# Side-chain swaps in a minibinder against a streptococcal LytTR domain

A phenylalanine on a β-strand is the landmark of this site, with leucines and isoleucines nearby and lysines and an arginine around them. The target is a LytTR family DNA-binding domain-containing protein from Streptococcus, possibly just one domain of it.

Target sequence: MDKQRSSLTVKKGEQVYLVEHDEIVRLYLEDKVLQVETVETTYTSSLRLYQVKEDLPANFFQISQSEIIHIKQLDHLKLTANGLVKLVMKNGSVTYSSRRYLKVIKERLGL

Starting binder: MNLRLSPDQLALLVIIILAFLAEAGGYESEVSSEKIEEAARRYVRSGSNDISDLVEEAKRILENQ

The two are predicted to dock like this:
């Protein structure tokens, strides 16, 4: 029996919402508050990033200490000669991962 | 490596490989998620468990730009 949750409780203003994992584009910390970005808008959560990460499906990847992306929401990436990777999400959001962080991931995977 | 990687983990690995290739080559490139997913899918279809074959799939993406 599959009891895994497929949604996250979030807030916008004084209202509480349930957001399906499939709707999430990325999660990131801003001023110590967890932001939960969807294709339509950005909500907040009282959870810590590590707490949400435990419940997220395997296709969510942490790309920095403060940000997780949903890889299926990636539209394209721009590669640079200096090792910075620009990630453009399907909702138009832009974020970055760094050579240093990607190198850590590579080493952990044995590459 | 004996661990089987999911298609999404392979896509992440393709991204990492592309980042290293672009840095080593000293150039910029723009790569769609569709190309990344296609490379991962080709690697899975090949039945390979050799990372060098995934690197070759990533190189193919850059050659077709």
């Amino acid at each position: 029996m599959d009891k895994q949750r497929s949604s996250l409780t979030v807030k916008k203003g004084e209202q509480v919402y349930l957001v399906e994992h499939d709707e999430i584009v990325r999660l990131y910390l801003e001023d110590k508050v967890l932001q939960v970005e969807t294709v339509e808008t950005t909500y907040t959560s009282s959870l810590r990033l590590y707490q949400v990460k435990e419940d997220l499906p395997a296709n969510f990847f942490q790309i920095s200490q403060s940000e997780i992306i949903h890889i299926k929401q990636l539209d394209h990436l721009k590669l640079t000669a200096n090792g910075l990777v620009k990630l453009v999400m399907k909702n138009g959001s832009v974020t970055y991962s760094s050579r240093r962080y990607l190198k850590v991931i590579k080493e952990r995977l044995g590459l | 490596m004996n661990l089987r990687l999911s298609p999404d983990q392979l896509a992440l690995l393709v991204i990492i490989i592309l980042a290293f290739l672009a840095e080593a080559g000293g150039y910029e490139s723009e790569v769609s998620s569709e190309k990344i997913e296609e490379a991962a899918r080709r690697y899975v279809r090949s039945g390979s468990n050799d990372i060098s074959d995934l690197v070759e799939e990533a190189k193919r993406i850059l050659e077709n730009q």

The 65-residue binder lays its first helix across the target's Phe61, Leu102 and Ile105, and pairs a short strand with the target's Leu77 and Leu79. Each trial makes several swaps in the working design, the best so far, and is compared with it. All structures and outcomes here are computed, and none has been confirmed by experiment.

## Trial 1: L18F+A19E+E23D+V31T

In this binder, L18F+A19E+E23D+V31T is predicted to reduce binding sharply. No reliable pose emerges, so only the old contacts offer clues. The binder's Ala19 lies close to the target's Leu79, Val85 and Leu102, a greasy setting that probably suits glutamate poorly. The other swaps alter side chains resting on the target's Leu79, Arg99 and Leu77.

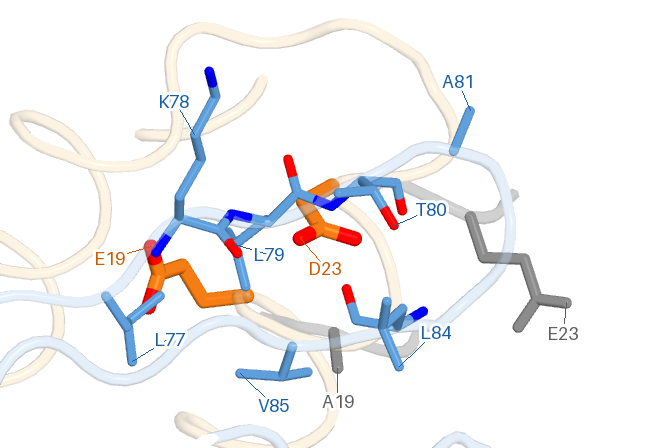
E23D and A19E, laid onto the earlier pose near target residues Leu77 to Ala81 and Val85, with old side chains gray, new ones orange and the target's blue. Only one of the repeated predictions is pictured each time, with dashes for its possible hydrogen bonds; some don't hold up in repeat predictions, and the text doesn't count them.

## Trial 2: I15A+I16L+L18D+E23S

There is reason to expect that I15A+I16L+L18D+E23S makes binding much weaker. The binder adopts another pose. Its positions 15 and 16 leave the target's Leu77, Leu102, Ile105 and Lys106 for Phe61, and its Ser23 ends up at the target's Asn59. Binder Asp18 finds no lasting partner. Shrinking one hydrophobic side chain and charging another may unseat the helix.

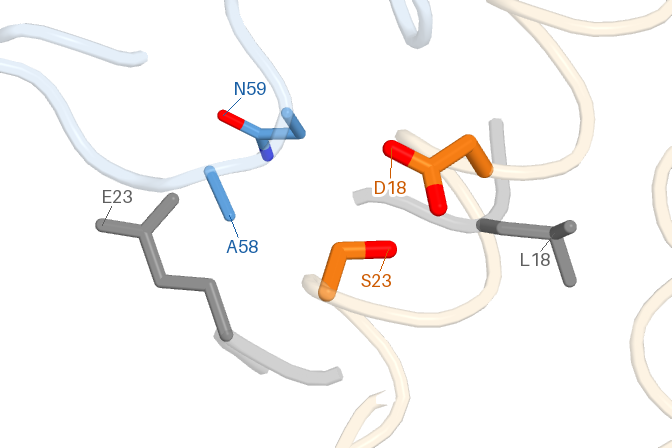
E23S and L18D, with the old binder laid onto the new pose, and the target's Ala58 and Asn59.

## Trial 3: L18G+E28D+S33A

If we introduce L18G+E28D+S33A, the prediction is far looser binding. The pose becomes uncertain. Glycine removes the side chain that meets the target's Leu79 and tends to destabilize helices. Alanine lacks the hydroxyl with which binder Ser33 hydrogen-bonds to the backbone of the target's Leu74 and Asp75. Either loss could matter, as could the shorter acid beside the target's Thr80.

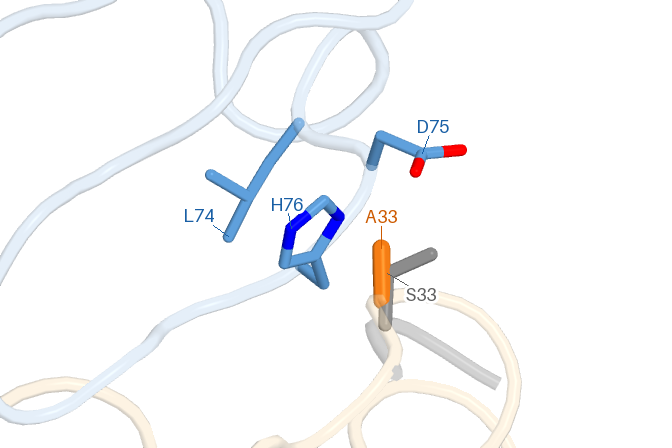
S33A beside the target's Leu74, Asp75 and His76.

## Trial 4: L12F+F20E+A22I+S29I

In this binder, L12F+F20E+A22I+S29I leaves predicted binding about the same. Binder Phe12 reaches beyond the target's Phe61 to Ile63, Ile71, Leu102 and Ile105. Binder Glu20 forms a salt bridge with the target's Lys106, and both new isoleucines touch the target's Leu79, which binder Leu18 now leaves. The added contacts bring no clear gain, and the starting binder remains the working design.

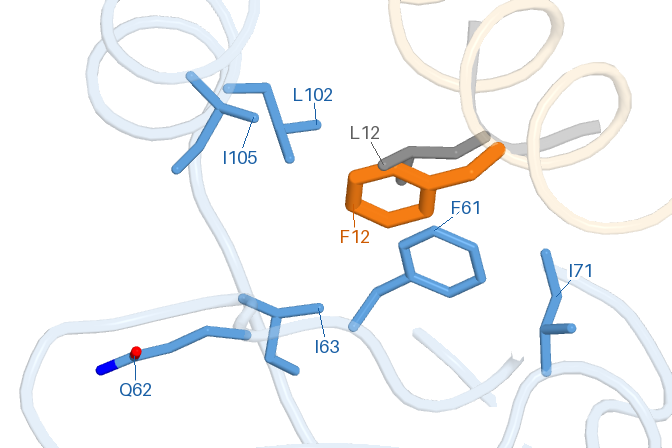
L12F among the target's Phe61, Ile63, Ile71, Leu102 and Ile105.

## Trial 5: D8S+I15V+F20L+E28P

We can expect D8S+I15V+F20L+E28P to make binding much weaker. The variant has no dependable placement. Valine shortens the binder's reach toward the target's Leu77, and proline constrains the loop leading into the binder's strand. Both are plausible costs, but the helix contacts near the target's Asn59 and Lys106 are altered too.

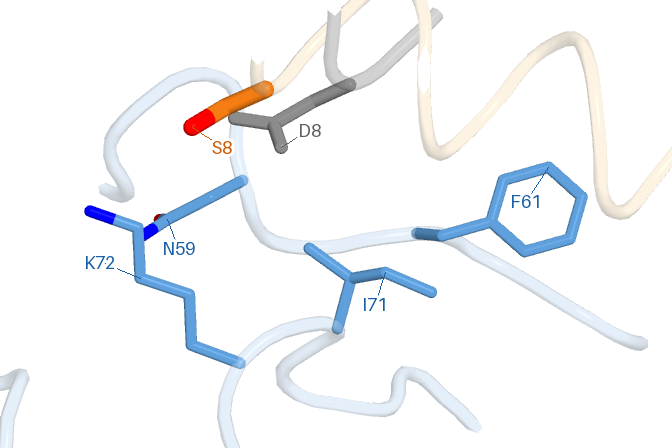
D8S near the target's Asn59, Phe61, Ile71 and Lys72.

## Trial 6: M1Q+S29I+E30I

With M1Q+S29I+E30I, the modelled result is looser binding. Binder Ile29 keeps its backbone pairing with the target's Leu79 and adds side-chain contact. Binder Ile30 lies against the target's His76 and Lys78 but cannot make glutamate's hydrogen bond to His76, a likely cost. At the binder's tip, Gln1 gives up methionine's faint contact with the target's C-terminus.

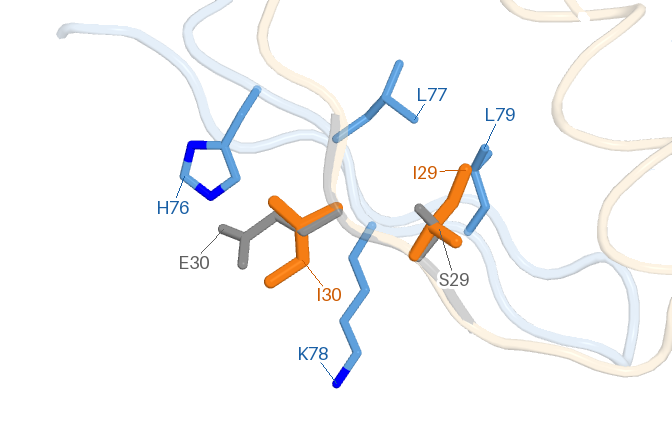
E30I and S29I along the target's strand from His76 to Leu79.

## Trial 7: E23Q+Y27E+E28P+E30D

In this binder, E23Q+Y27E+E28P+E30D is computed to reduce binding greatly. No trustworthy pose is found. Glutamine removes the charge paired with the target's Arg99, and aspartate may be too short to reach the target's His76. The binder's loop beside the target's Thr80 also changes, again acquiring a proline. These effects cannot be separated.

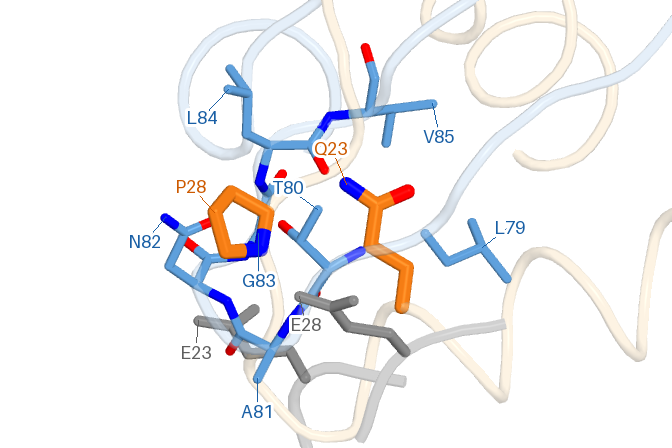
E23Q and E28P, laid onto the earlier pose near the target's Leu79 to Val85.

## Trial 8: D8Q+L18G+A22D+V31F

There is reason to expect that D8Q+L18G+A22D+V31F makes binding far weaker. Without a credible pose, the explanation is tentative. The target's Leu79 loses one hydrophobic neighbor to glycine and is offered a charge in place of another. Phenylalanine may also crowd the space where binder Val31 meets the target's Leu77.

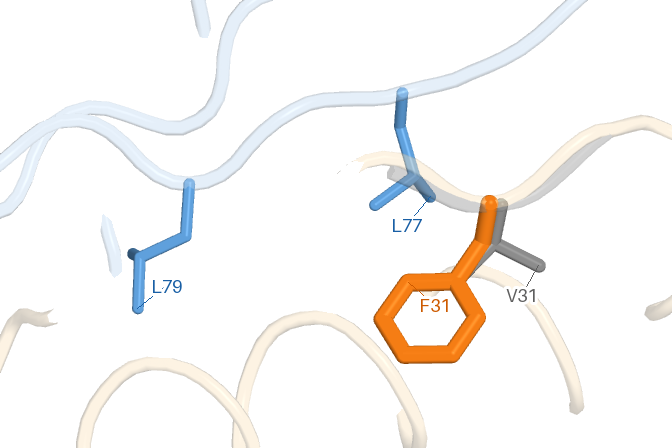
V31F beside the target's Leu77 and Leu79.

## Trial 9: L12M+F20E+E28D

If we introduce L12M+F20E+E28D, the prediction is tighter binding. Flexible binder Met12 keeps the target's Phe61 and extends to Ile71 and Ile105. Binder Glu20 pairs with the target's Lys106, and binder Asp28 adds a hydrogen bond to the backbone of the target's Ala81. Binder Leu18 and Val31 lose some packing. F20E and E28D have each appeared in a variant that brought no gain, so the credit stays with the combination, which becomes the working design.

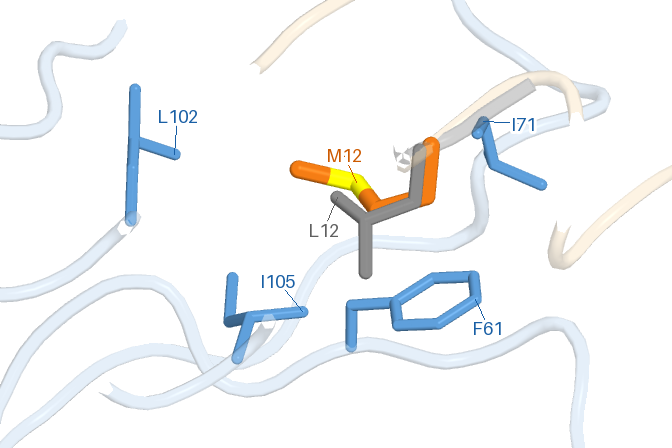
L12M among the target's Phe61, Ile71, Leu102 and Ile105.

## Trial 10: D8S+Q9R+M12F+E20D

In this binder, D8S+Q9R+M12F+E20D does little to predicted binding. Binder Ser8 keeps the hydrogen bond to the target's Asn59 but loses the salt bridge to Lys72, while Arg9 gives up the target's Leu109. Binder Phe12 adds the target's Ile63, and Asp20 still reaches the target's Lys106. Gains and losses may cancel, so the working design stands.

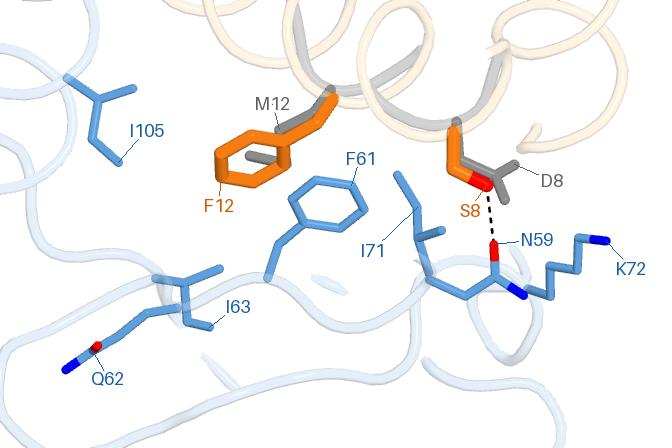
D8S and M12F near the target's Asn59, Phe61, Ile63, Ile71, Lys72 and Ile105.

## Trial 11: L3A+L18V+E23T

We can expect L3A+L18V+E23T to make binding neither stronger nor weaker. Binder Val18 settles against the target's Leu79, which leucine only grazes in the working design. Binder Thr23 loses the salt bridge to the target's Arg99, and Ala3 loses touch with the target's Gly110. Neither contact appears essential here. The swaps are not kept.

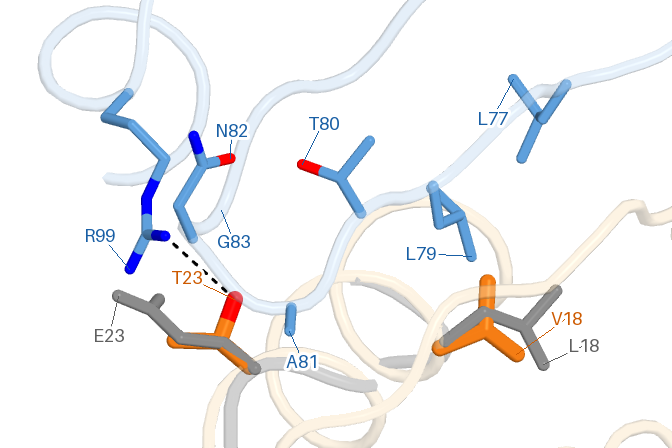
E23T and L18V near the target's Leu77, Leu79, Gly83 and Arg99.

## Trial 12: I15V+I16M+E23N+V31A

With I15V+I16M+E23N+V31A, modelled binding is far looser. No convincing pose remains. Binder Ile15 had covered the target's Ile71 and Leu77, and Ile16 the target's Leu102, Ile105 and Lys106. Reshaping both while trimming Val31 on the binder's strand probably disrupts the hydrophobic center of the interface. Since trial 11 tolerates losing the Arg99 bridge, that loss alone is an unlikely cause.

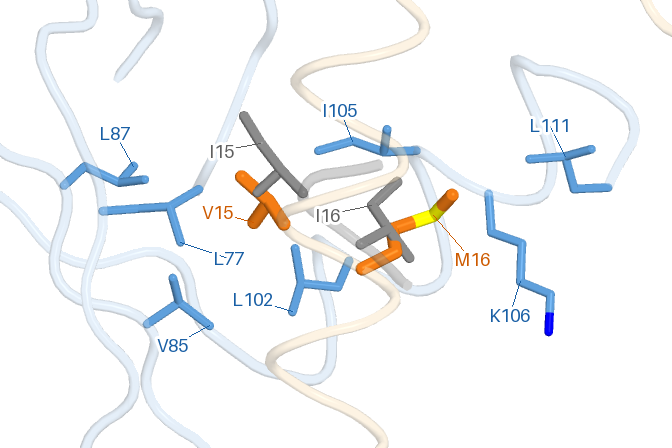
I16M and I15V near the target's Leu77, Leu102, Ile105 and Lys106.

## Trial 13: A11V+S32T+N64A

In this binder, A11V+S32T+N64A is not predicted to alter binding appreciably. Binder Val11 takes up contact with the target's Ile71 as Met12 lets go of it, apparently an even trade. Binder Thr32, like serine, only skims the target's Asp75 and His76, and binder position 64 stays off the interface. Nothing is carried forward.

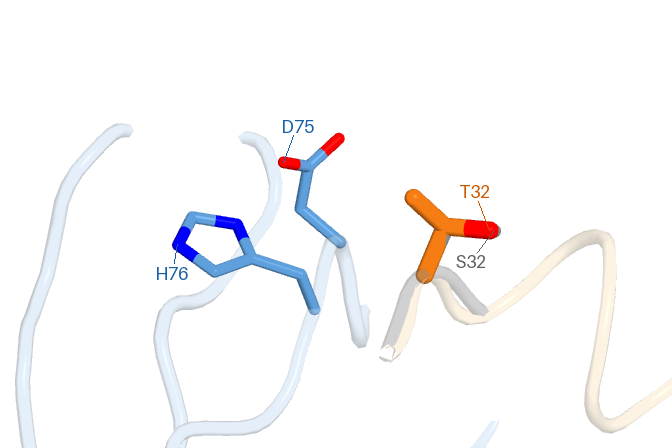
S32T beside the target's Asp75 and His76.

## Trial 14: L18Y+G26I+E30H+I36E

There is reason to expect that L18Y+G26I+E30H+I36E makes binding much weaker. The binder cannot be placed with any assurance. Glutamate puts a charge where binder Ile36 had rested on the target's Leu77, and histidine replaces the acid bonded to the target's His76. Extra bulk at binder positions 18 and 26 could also strain the fold.

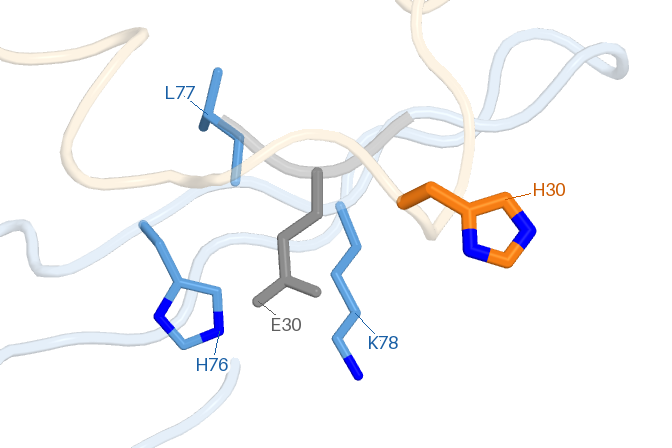
E30H, laid onto the earlier pose beside the target's His76, Leu77 and Lys78.

## Trial 15: L3F+A19S+E20R+E23N

If we introduce L3F+A19S+E20R+E23N, the prediction is steady binding. Binder Arg20 brings a like charge close to the target's Lys106, and Asn23 trades the bridge to the target's Arg99 for a hydrogen bond to the Ala81 backbone. Small Ser19 is accommodated, while Phe3 makes no stable contact. Binder Leu18 and Val31 regain the target's Leu79 and Leu77, perhaps offsetting the lost salt bridges. The working design is unchanged.

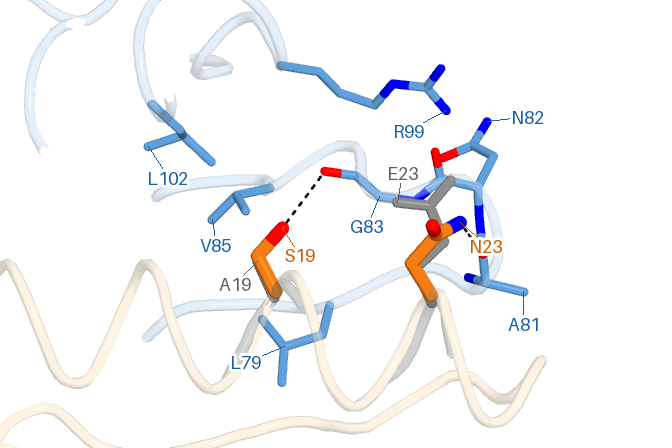
E23N and A19S near the target's Leu79, Ala81, Gly83, Val85, Arg99 and Leu102.

## Trial 16: D8S+E20A+Y27W+E30K

In this binder, D8S+E20A+Y27W+E30K is predicted to reduce binding sharply. The pose shifts, and binder Met12 loses the target's Ile71 and Ile105. The hydrogen bonds to the target's Asn59 and His76 disappear, along with the bridges to Lys72 and Lys106. Binder Trp27 gains only a backbone bond to the target's Ala81. Serine at position 8 and loss of the acid at 20 are each tolerated in earlier trials, which points toward the binder's Lys30, its Trp27 or the accumulated losses.

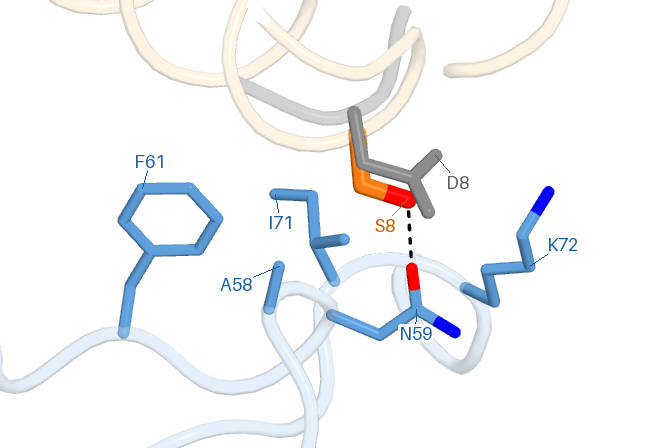
D8S near the target's Ala58, Asn59, Phe61, Ile71 and Lys72.

## Trial 17: L5F+Q9F+A11M+V31I

We can expect L5F+Q9F+A11M+V31I to leave binding roughly as it is. Binder Ile31 preserves the backbone pairing with the target's Leu77, and Phe9 meets the target's Phe61 and Leu109 just as glutamine did. Binder Met11 gains the target's Ile71, but Met12 loses both Ile71 and Ile105, and Phe5 finds no partner. The extra bulk seems only to redistribute contacts, and is not kept.

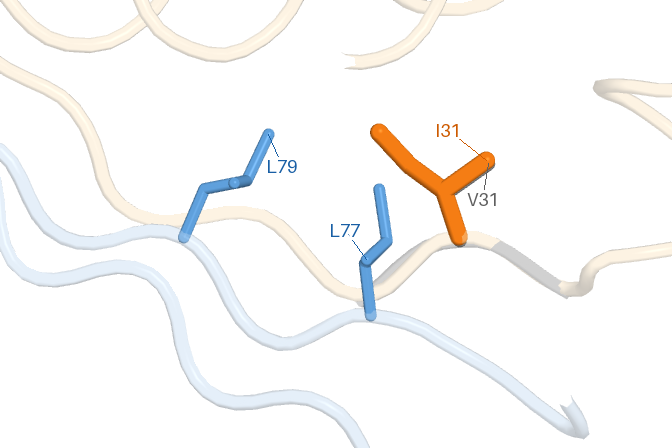
V31I beside the target's Leu77 and Leu79.

## Trial 18: P7F+A22V+S29I+K35Q

With P7F+A22V+S29I+K35Q, the modelled result is tighter binding. Binder Val22 presents a larger hydrophobic surface to the target's Leu79. Binder Ile29, whose β-branched shape suits a strand, adds side-chain contact with the same leucine. Binder Phe7 and Gln35 have no lasting target contact but might act through the fold. Better cover of Leu79 is a plausible cause, although S29I brings no net gain in trials 4 and 6. This variant becomes the working design.

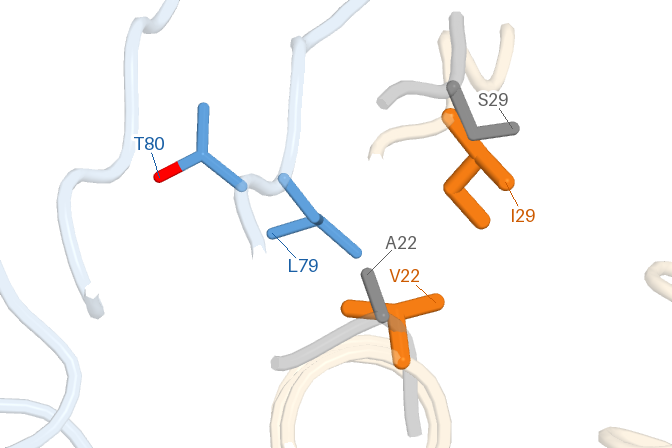
S29I and A22V beside the target's Leu79 and Thr80.

## Trial 19: L3F+A19L+V22Y+E23Q

In this binder, L3F+A19L+V22Y+E23Q is computed to reduce binding. Binder Leu19 gains the target's Val85, Arg99 and Leu102, and Tyr22 stays on the target's Leu79, but binder Ile29 loses its side-chain contact there. Binder Gln23 and Phe3 let go of the target's Arg99 and Leu111. Swaps at positions 3 and 23 are tolerated in trials 11 and 15, so crowding from positions 19 and 22 is a reasonable suspect.

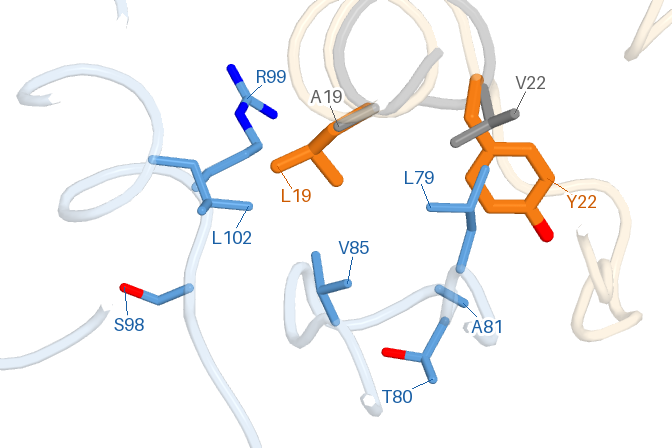
A19L and V22Y near the target's Leu79, Val85, Arg99 and Leu102.

## The resulting design

The best design overall comes from trial 18 and carries P7F+L12M+F20E+A22V+E28D+S29I+K35Q. Its interface is modelled with confidence, and it is predicted to bind better than the starting binder.

Final sequence: MNLRLSFDQLAMLVIIILAELVEAGGYDIEVSSEQIEEAARRYVRSGSNDISDLVEEAKRILENQ

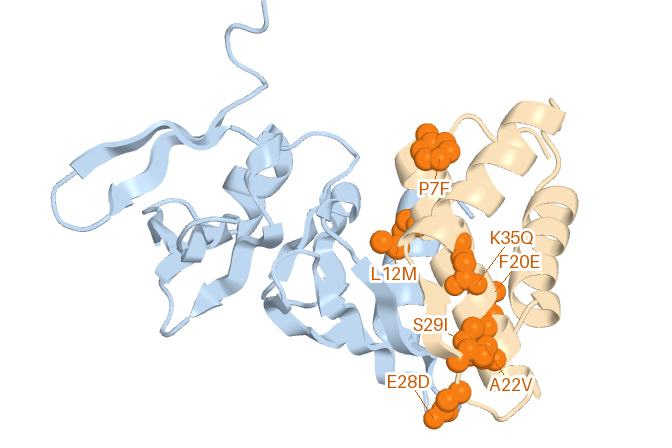
The final complex, with the target pale blue, the binder pale orange and the side chains that differ from the start as orange spheres.

## What this target wants from a binder

Because no swap is tested alone, these preferences are inferences. The predictions favor a helix that covers the target's hydrophobic surface. That means methionine or phenylalanine at binder position 12 over the target's Phe61, Ile71 and Ile105, with Ile15 kept against the target's Leu77 and Ile16 against Leu102 and Ile105. Around the target's Leu79, they favor moderate aliphatic side chains on the binder: leucine or valine at 18, valine at 22 and isoleucine at 29, with a small residue at 19.

They also favor intact backbone pairing along the target's strand, with valine or isoleucine at binder position 31, Glu30 facing the target's His76 and Ser33 bonded to the target's backbone at Leu74 and Asp75. Binder acids at 8, 20 and 23 complement the target's Lys72, Lys106 and Arg99, though each can be replaced in some combinations. Binder Asp28 offers a hydrogen bond to the target's Ala81.

The predictions argue against glycine or aromatic rings at binder position 18, charges at 18, 19, 22 or 36, proline at 28, smaller side chains at 15 and replacement of Ile16 or Glu30. Added bulk that merely displaces a neighbor's contact brings no expected gain.